User: The target is the bacterial ribonuclease P protein component.

Target sequence: MLSRRYRLKKTDNVGRILKQGKKLESRHLIIRFFKNSQTHHRFGVIVSSKIHAKATDRNRLRRQIYEATRINYERFPSRDYFDIIILGKKSSTRASYSDLETSLISMTPDRQ

Starting nanobody, numbered sequentially: EVQLVESGGGLVQAGGSLRLSCVASGIIIGNSGLAWYRQPPGNERDWVATIGSRRIRYADSVKGRFTVSRDNAKNTLYLQMNSLEPEDTATYYCWDWYYLIWGQGTLVTVSS

This is the structural model for those sequences.
């Protein structure tokens, strides 16, 4: 799983990112993000109860998104670092892990 | 001032072709992950294609029909769209990961 160093905390202005951050959208996921002053990207994952009623289902989806992010971390920009919130869309409830990963990758510059 | 300006949109019949251009000013389009997105009427902005440092990736819905290229001398990203279908009707945007900017968009309407 993505380690704690790479995760956003509640004190990291999550609300501001959600309201004012840059936005990219894919089939199953949305990202909202701001440039940060760290030396690495930080991620949060939100799956609303409105798209998945059961907490166990939401936690499974969050774990899948975090794992896809961990595996594909190097695809995110390397000149600047960002605080990134990844939001599950309604369609993510039916998505395979591979579909989620493809959705995430589509929102990256595919860098080395 | 950094700008991306899309052009080449218009009305085309199904089966037809269009080439879109995204001209950058105030930046050099090189290794900074560039992408095409589209927003169908009444829908969210969807990923179309990304040109990165190593490879070009396409959404499944456009593979084999759309081709991305760039001309570094003209500082321009292109989207060649062939075998157009009514479902390709959208405003097409280019996006730059380095400067985190969108162009204004160019409207493509595909009639049957």
């Amino acid at each position: 799983m993505l380690s704690r160093r790479y995760r956003l905390k509640k004190t990291d202005n999550v609300g501001r990112i959600l309201k004012q951050g840059k936005k990219l959208e894919s089939r199953h996921l949305i990202i909202r993000f701001f440039k940060n002053s760290q030396t690495h990207h930080r991620f949060g994952v939100i799956v609303s109860s409105k798209i998945h009623a059961k907490a166990t289902d939401r936690n499974r989806l969050r774990r899948q998104i975090y794992e896809a992010t961990r595996i594909n971390y190097e695809r995110f920009p390397s000149r600047d670092y960002f605080d990134i919130i990844i939001l599950g869309k309604k369609s993510s409830t039916r998505a395979s892990y591979s579909d989620l990963e493809t959705s995430l990758i589509s929102m990256t510059p595919d860098r080395q | 001032e950094v700008q991306l300006v899309e052009s080449g949109g218009g009305l085309v019949q199904a089966g037809g072709s269009l080439r879109l251009s995204c001209v950058a000013s105030g930046i050099i389009i090189g290794n900074s992950g560039l992408a095409w997105y589209r927003q169908p009427p009444g829908n969210e902005r969807d990923w179309v294609a990304t040109i990165g440092s190593r490879r070009i990736r396409y959404a499944d819905s456009v593979k084999g029909r759309f081709t991305v290229s760039r001309d570094n001398a003209k500082n321009t990203l292109y989207l060649q769209m062939n075998s157009l279908e009514p479902e390709d009707t959208a405003t097409y945007y280019c996006w730059d990961w380095y400067y985190l900017i969108w162009g204004q968009g160019t409207l493509v309407t595909v009639s049957s």

Every structure and effect on binding here comes from computation, not experiment.

The first design is p.Gly52Asp, at a CDR2 glycine that grazes the target's Pro109 and Asp110. Is its predicted binding better, worse or tied?

Model: Far worse, with no reliable pose. The new carboxylate may be repelled by the target's Asp110.

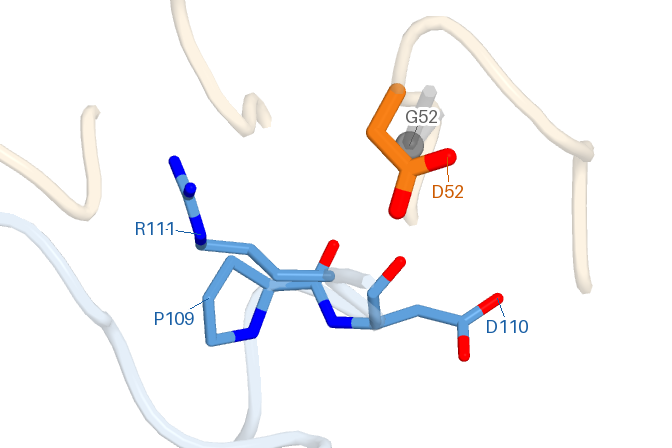
p.Gly52Asp laid onto the parent's pose by target Pro109, Asp110 and Arg111, with the old residue gray, the new orange and the target's blue. Here and below, any dashes link polar atoms that lie close in one sampled model; only those that persist from model to model count as bonds in the text.

User: In CDR2, Arg57 forms a salt bridge with the target's Asp110 and a hydrogen bond to its Ile105 backbone. Does p.Arg57Tyr strengthen or weaken the modelled complex?

Model: It weakens it, leaving the pose uncertain. Tyrosine is uncharged, so losing the salt bridge is a likely cause.

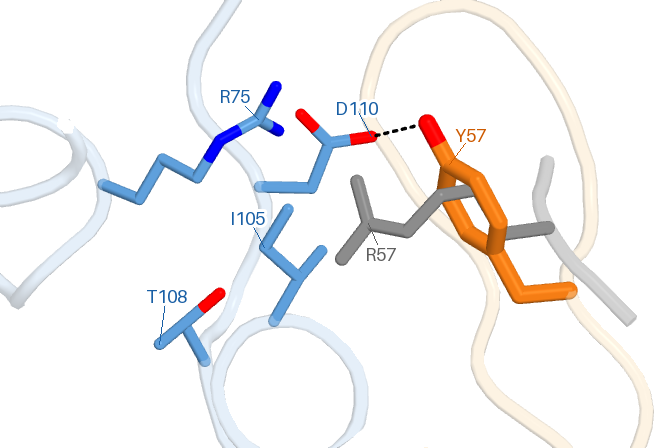
p.Arg57Tyr with target Arg75, Ile105, Thr108 and Asp110.

User: Thr50, also in CDR2, rests against the target's Pro109. Which way does predicted binding move with p.Thr50Leu?

Model: Sharply downward, and no convincing pose emerges. Leucine may be too bulky for this spot.

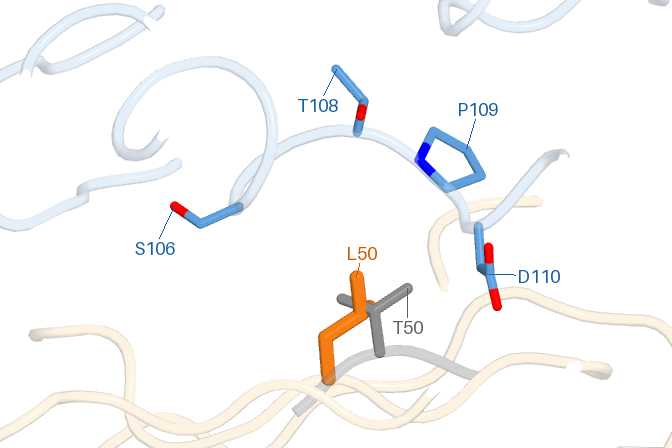
p.Thr50Leu with target Ser106, Thr108, Pro109 and Asp110.

User: Leu100 in CDR3 lies against the target's Phe33 and Phe82, and its backbone hydrogen-bonds to target Lys22. Does p.Leu100Pro make a stronger predicted partner than the parent sequence?

Model: No, a much weaker one, without a dependable pose. Proline lacks a backbone NH and has less reach, which could disrupt both the hydrogen bond and the packing.

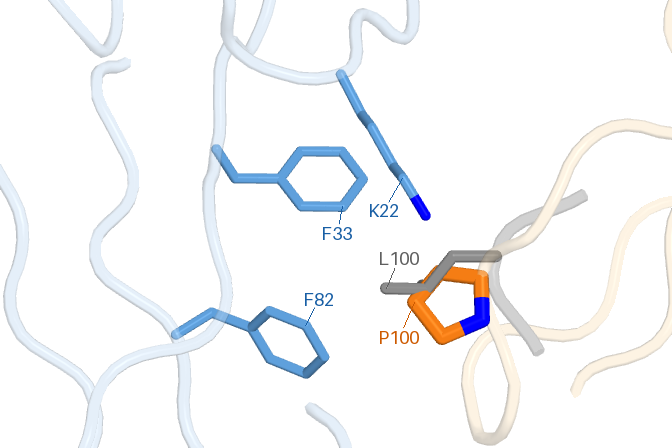
p.Leu100Pro with target Lys22, Phe33 and Phe82.

User: Take p.Arg54Ser, p.Arg57Ser, p.Trp97Asp and p.Tyr98Asn together. Arg54 touches the target's Gln112, and Arg57 pairs with its Asp110. In CDR3, Trp97 nestles among target Leu24, Phe33, Pro77 and Met107 to Pro109, while Tyr98 hydrogen-bonds to target Arg79. Should this combination be avoided?

Model: Yes, predicted binding drops steeply and the pose is unresolved. Putting a charge into the tryptophan's largely hydrophobic site looks costly, but any of the four could contribute.

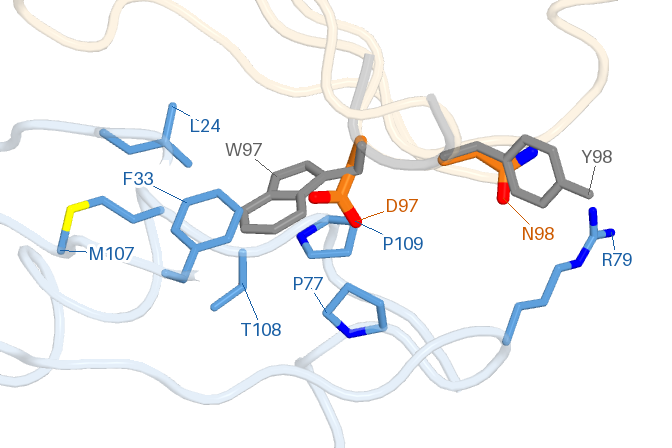
p.Trp97Asp and p.Tyr98Asn laid onto the parent's pose by target Leu24, Phe33, Pro77, Arg79 and Met107 to Pro109.

User: How about p.Arg54Lys with p.Leu100Met, changing the residues against the target's Gln112 and its two phenylalanines? Better, worse or a tie?

Model: Far worse in the prediction, with no trustworthy pose. Both mutations are conservative, and the contacts don't explain the loss.

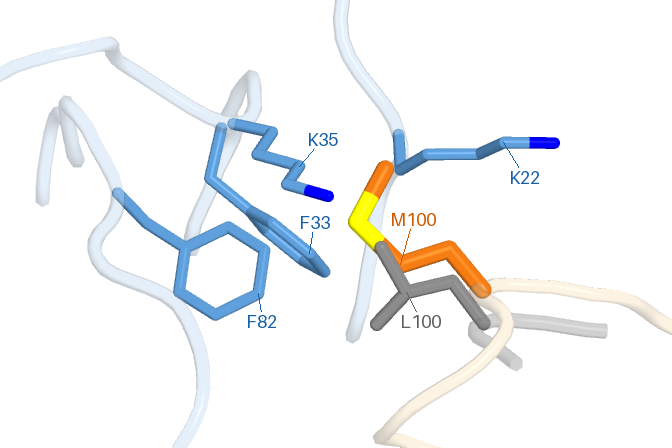
p.Leu100Met with target Lys22, Phe33, Lys35 and Phe82.

User: Ser53 in CDR2 only brushes the target's tail, Asp110 to Gln112, and Arg54 touches that Gln112. Do p.Ser53Leu and p.Arg54Tyr together strengthen or weaken the complex?

Model: They are predicted to strengthen it, and this design becomes the parent sequence. Leu53 packs against the target's Arg111, while Tyr54 keeps the contact with its Gln112. Added nonpolar contact along the tail may help, though the credit belongs to the pair.

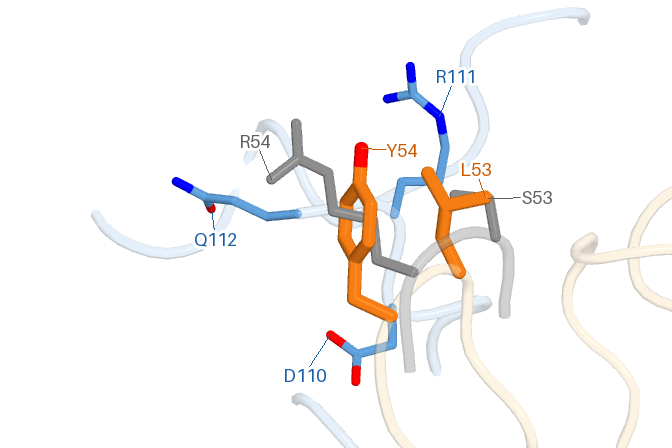
p.Ser53Leu and p.Arg54Tyr with target Asp110, Arg111 and Gln112.

User: Now consider p.Ile28Thr, p.Leu53Arg, p.Tyr54Arg and p.Arg57Tyr. Ile28 in CDR1 has no steady contact, while the other three meet the target's Arg111, Gln112 and Asp110, respectively. Which way does binding go?

Model: Downward in the model, and the nanobody shifts. Thr28's backbone hydrogen-bonds to the target's Arg111, Arg53 reaches its Ile105, Pro109 and Asp110, and Tyr57 moves to its Ser26, Arg27 and Ser106. Arg54 has no steady partner. The new contacts apparently fail to offset the loss of Arg57's salt bridge and of framework contacts with target Lys23 and Leu24.

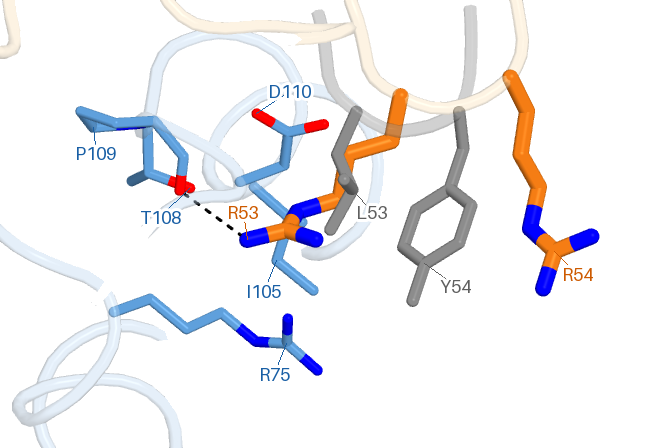
p.Leu53Arg and p.Tyr54Arg, with the old binder laid onto the new pose, by target Arg75, Ile105 and Thr108 to Asp110.

User: In this parent sequence, Arg57 still meets the target's Ile105 and Asp110. Does p.Arg57Tyr alone give a stronger partner here?

Model: No, a weaker one is predicted. The pose shifts, with Tyr57 lying along target Glu25 to Arg27 and hydrogen-bonding to that arginine's backbone. This seems a poor trade for the salt bridge.

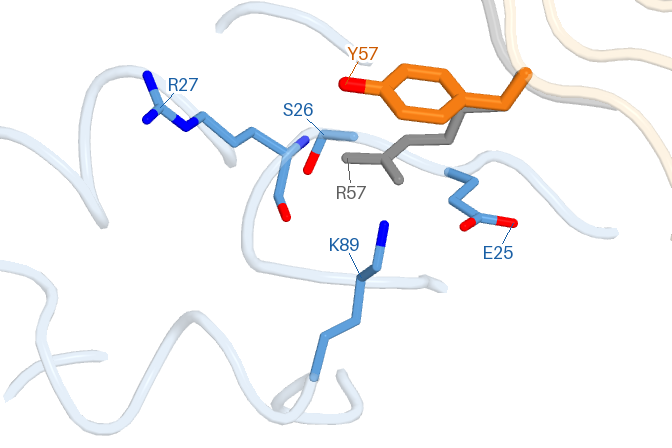
p.Arg57Tyr, with the old binder laid onto the new pose, by target Glu25, Ser26, Arg27 and Lys89.

User: Another design combines p.Tyr54Val, p.Arg55Thr, p.Arg57Lys and p.Leu100Ile. Tyr54 touches the target's Gln112, Arg55 sits near its like-charged Arg75, Arg57 pairs with its Asp110, and Leu100 meets its Lys22 and Phe82. Should it be avoided?

Model: Yes, expected binding falls heavily, with no credible pose. Lysine and isoleucine preserve charge and hydrophobicity, so shape may matter, but no mutation can be singled out.

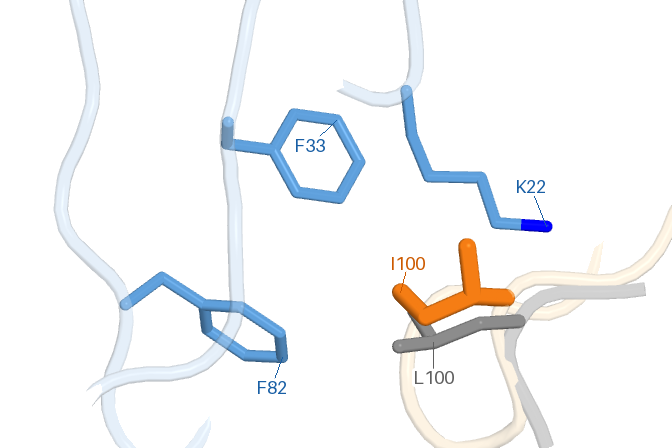
p.Leu100Ile with target Lys22, Phe33 and Phe82.

User: Gly33 in CDR1 and Gly52 both skim the target's Pro109, Leu53 touches its Arg111, and Trp97 fills the hydrophobic site. Would you tag p.Gly33Met, p.Gly52Trp, p.Leu53Arg and p.Trp97Met together as better, worse or tied?

Model: Far worse, as computed, and the pose is unclear. Two large side chains could crowd the target's Pro109 while methionine underfills the tryptophan's site, though these effects can't be separated.

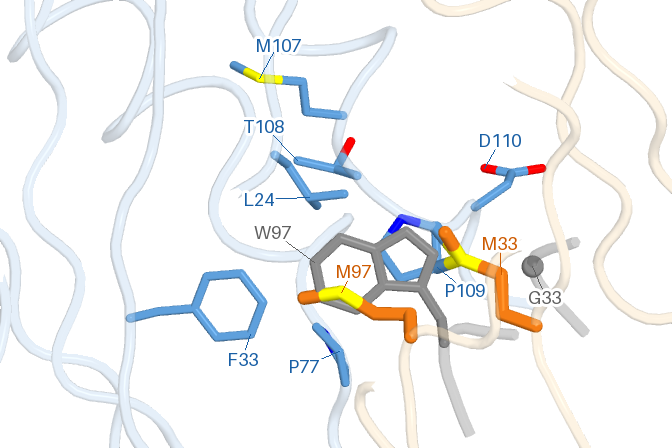
p.Trp97Met and p.Gly33Met with target Leu24, Phe33, Pro77 and Met107 to Asp110.

User: Tyr98 both leans on and hydrogen-bonds to the target's Arg79. Does p.Tyr98Asp strengthen or weaken the modelled complex?

Model: It weakens it greatly, leaving no reliable pose despite the complementary charge. Perhaps a short, charged side chain is poorly accommodated beside the binder's Trp97, but the contacts don't settle this.

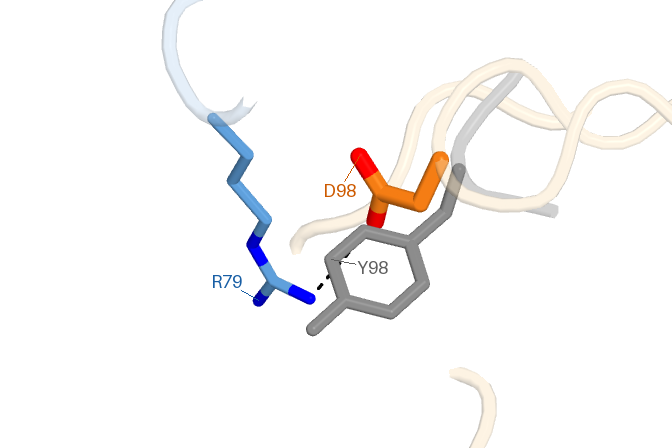
p.Tyr98Asp with target Arg79.

User: What about p.Gly33Pro, p.Tyr54Arg, p.Arg55Asn and p.Tyr98Val? The old residues respectively graze the target's Pro109, touch its Gln112, sit near its Arg75 and bond to its Arg79. Which way does predicted binding move?

Model: Upward, making this the parent sequence. Pro33 packs against the target's Pro109, and Asn55 hydrogen-bonds to its Asp110. Arg54 has no steady contact and Val98 only skims target Lys35 and Arg79, so the tyrosine's hydrogen bond is dispensable here. Proline packing and less repulsion from target Arg75 may both help, but neither is tested alone.

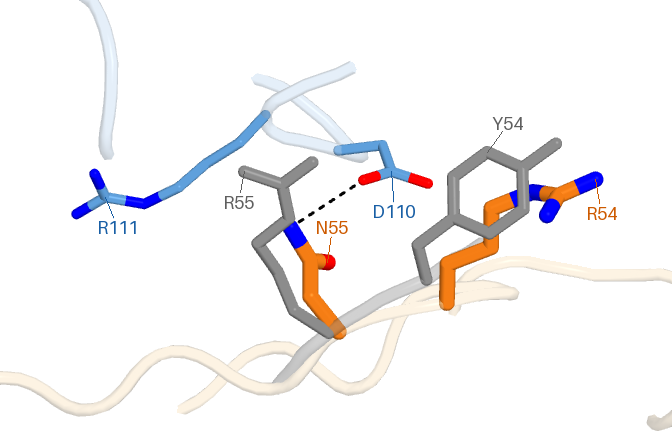
p.Arg55Asn and p.Tyr54Arg, with the old binder laid onto the new pose, by target Asp110 and Arg111.

User: Pro33 now rests on the target's Pro109, and Thr50 lightly touches its Thr108. Does p.Pro33Leu with p.Thr50Ile make a stronger partner?

Model: No, a far weaker one in the prediction. Both new residues touch the target's Pro109, and Ile50 reaches its Ser106. However, Asn55 loses its bond to target Asp110, and Leu100 loses contact with target Phe33. Extra bulk may unsettle the fit, as suspected for leucine at position 50.

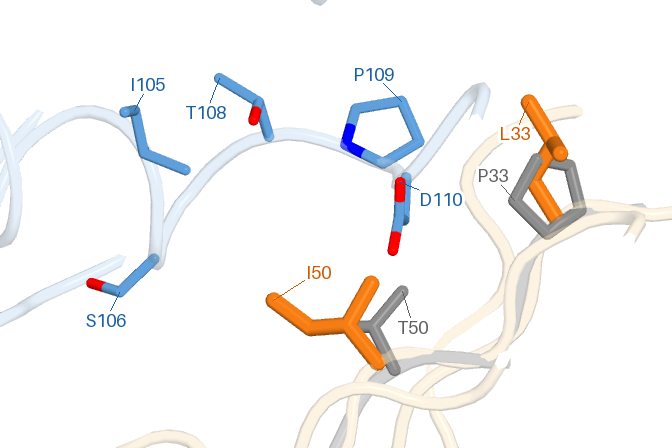
p.Thr50Ile and p.Pro33Leu with target Ile105, Ser106 and Thr108 to Asp110.

User: Asn31 in CDR1 just brushes the target's Arg79, and Arg57 now hydrogen-bonds to the backbone of its Ile105 and Thr108. Should p.Asn31Trp with p.Arg57Lys be avoided?

Model: Yes, modelled binding drops sharply. Trp31 finds no steady partner, and Lys57 touches the target's Asp110, near its Arg75, without making those backbone bonds. Lysine may be unable to span several acceptors as arginine does, although the tryptophan could share the blame.

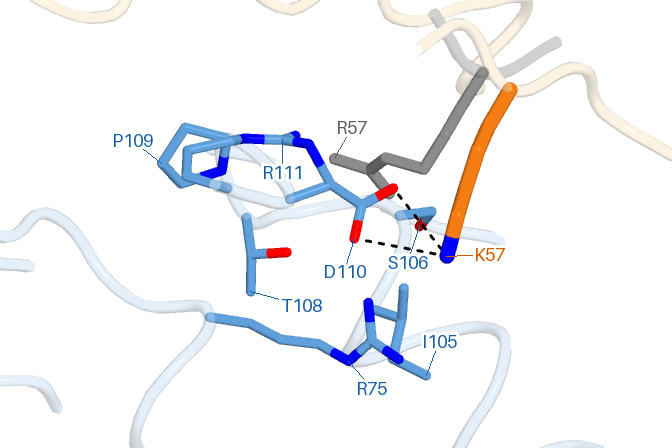
p.Arg57Lys with target Arg75, Ile105, Ser106 and Thr108 to Arg111.

User: Gly52 still makes only glancing contact with the target's Pro109. Is p.Gly52Asn better, worse or a tie?

Model: Far better by prediction, and it is carried forward. Asn52 hydrogen-bonds to the backbone of the target's Pro109 and Arg111. Framework Tyr37 gains a bond to the backbone of target Ser106, while Asn55 loses its bond to target Asp110. Unlike the similarly sized aspartate, asparagine is neutral and can donate hydrogen bonds, which probably explains their opposite outcomes.

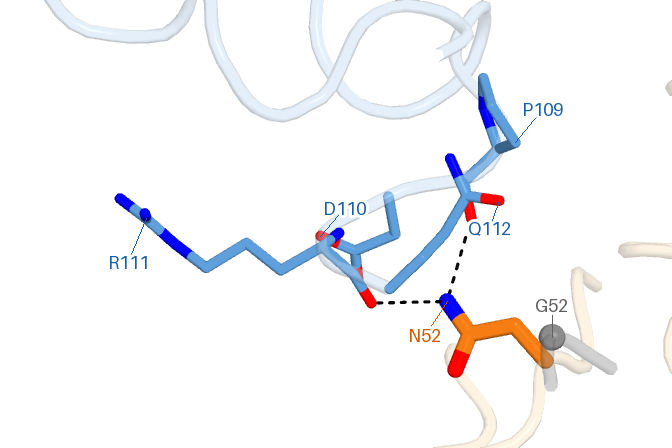
p.Gly52Asn with target Pro109, Asp110, Arg111 and Gln112.

User: Which design is best overall, and what does this target want from a binder?

Model: The best carries p.Gly33Pro, p.Gly52Asn, p.Ser53Leu, p.Arg55Asn and p.Tyr98Val, with position 54 back to arginine. It is predicted to bind far better than the start, with a confidently modelled interface.

Its sequence: EVQLVESGGGLVQAGGSLRLSCVASGIIIGNSPLAWYRQPPGNERDWVATINLRNIRYADSVKGRFTVSRDNAKNTLYLQMNSLEPEDTATYYCWDWVYLIWGQGTLVTVSS

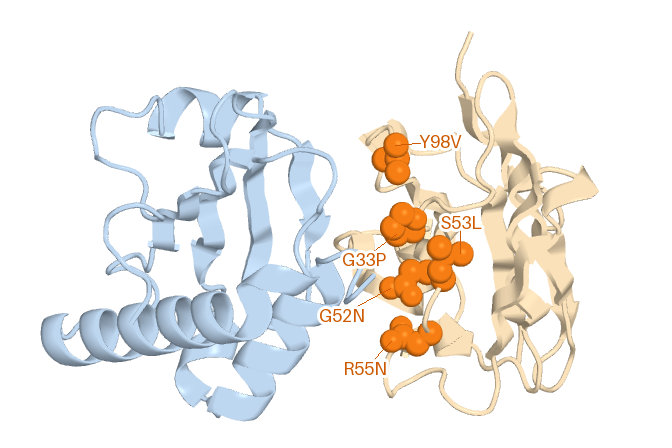
The whole final complex, with the target pale blue, the binder pale orange and side chains that differ from the start as orange spheres.

The predictions favor large hydrophobic side chains over the target's Leu24, Phe33 and Phe82. The binder's Trp97 and Leu100 supply these, supported by the untested Tyr37, Trp95 and Trp102. Every design replacing Trp97 or Leu100 fares far worse, although only p.Leu100Pro is tried alone.

Along the target's tail, they favor compact residues against Pro109, namely the binder's Pro33 and Thr50, and a neutral hydrogen-bond donor at binder position 52. Arginine is preferred at 57, where it packs against target Ile105 and pairs with target Asp110. Binder positions 53 to 55 appear more adaptable, and 98 accepts tyrosine or, in combination, valine.

The predictions argue against aspartate at binder positions 52 and 98, extra bulk at 50, proline at 100, and giving up Arg57 or Trp97.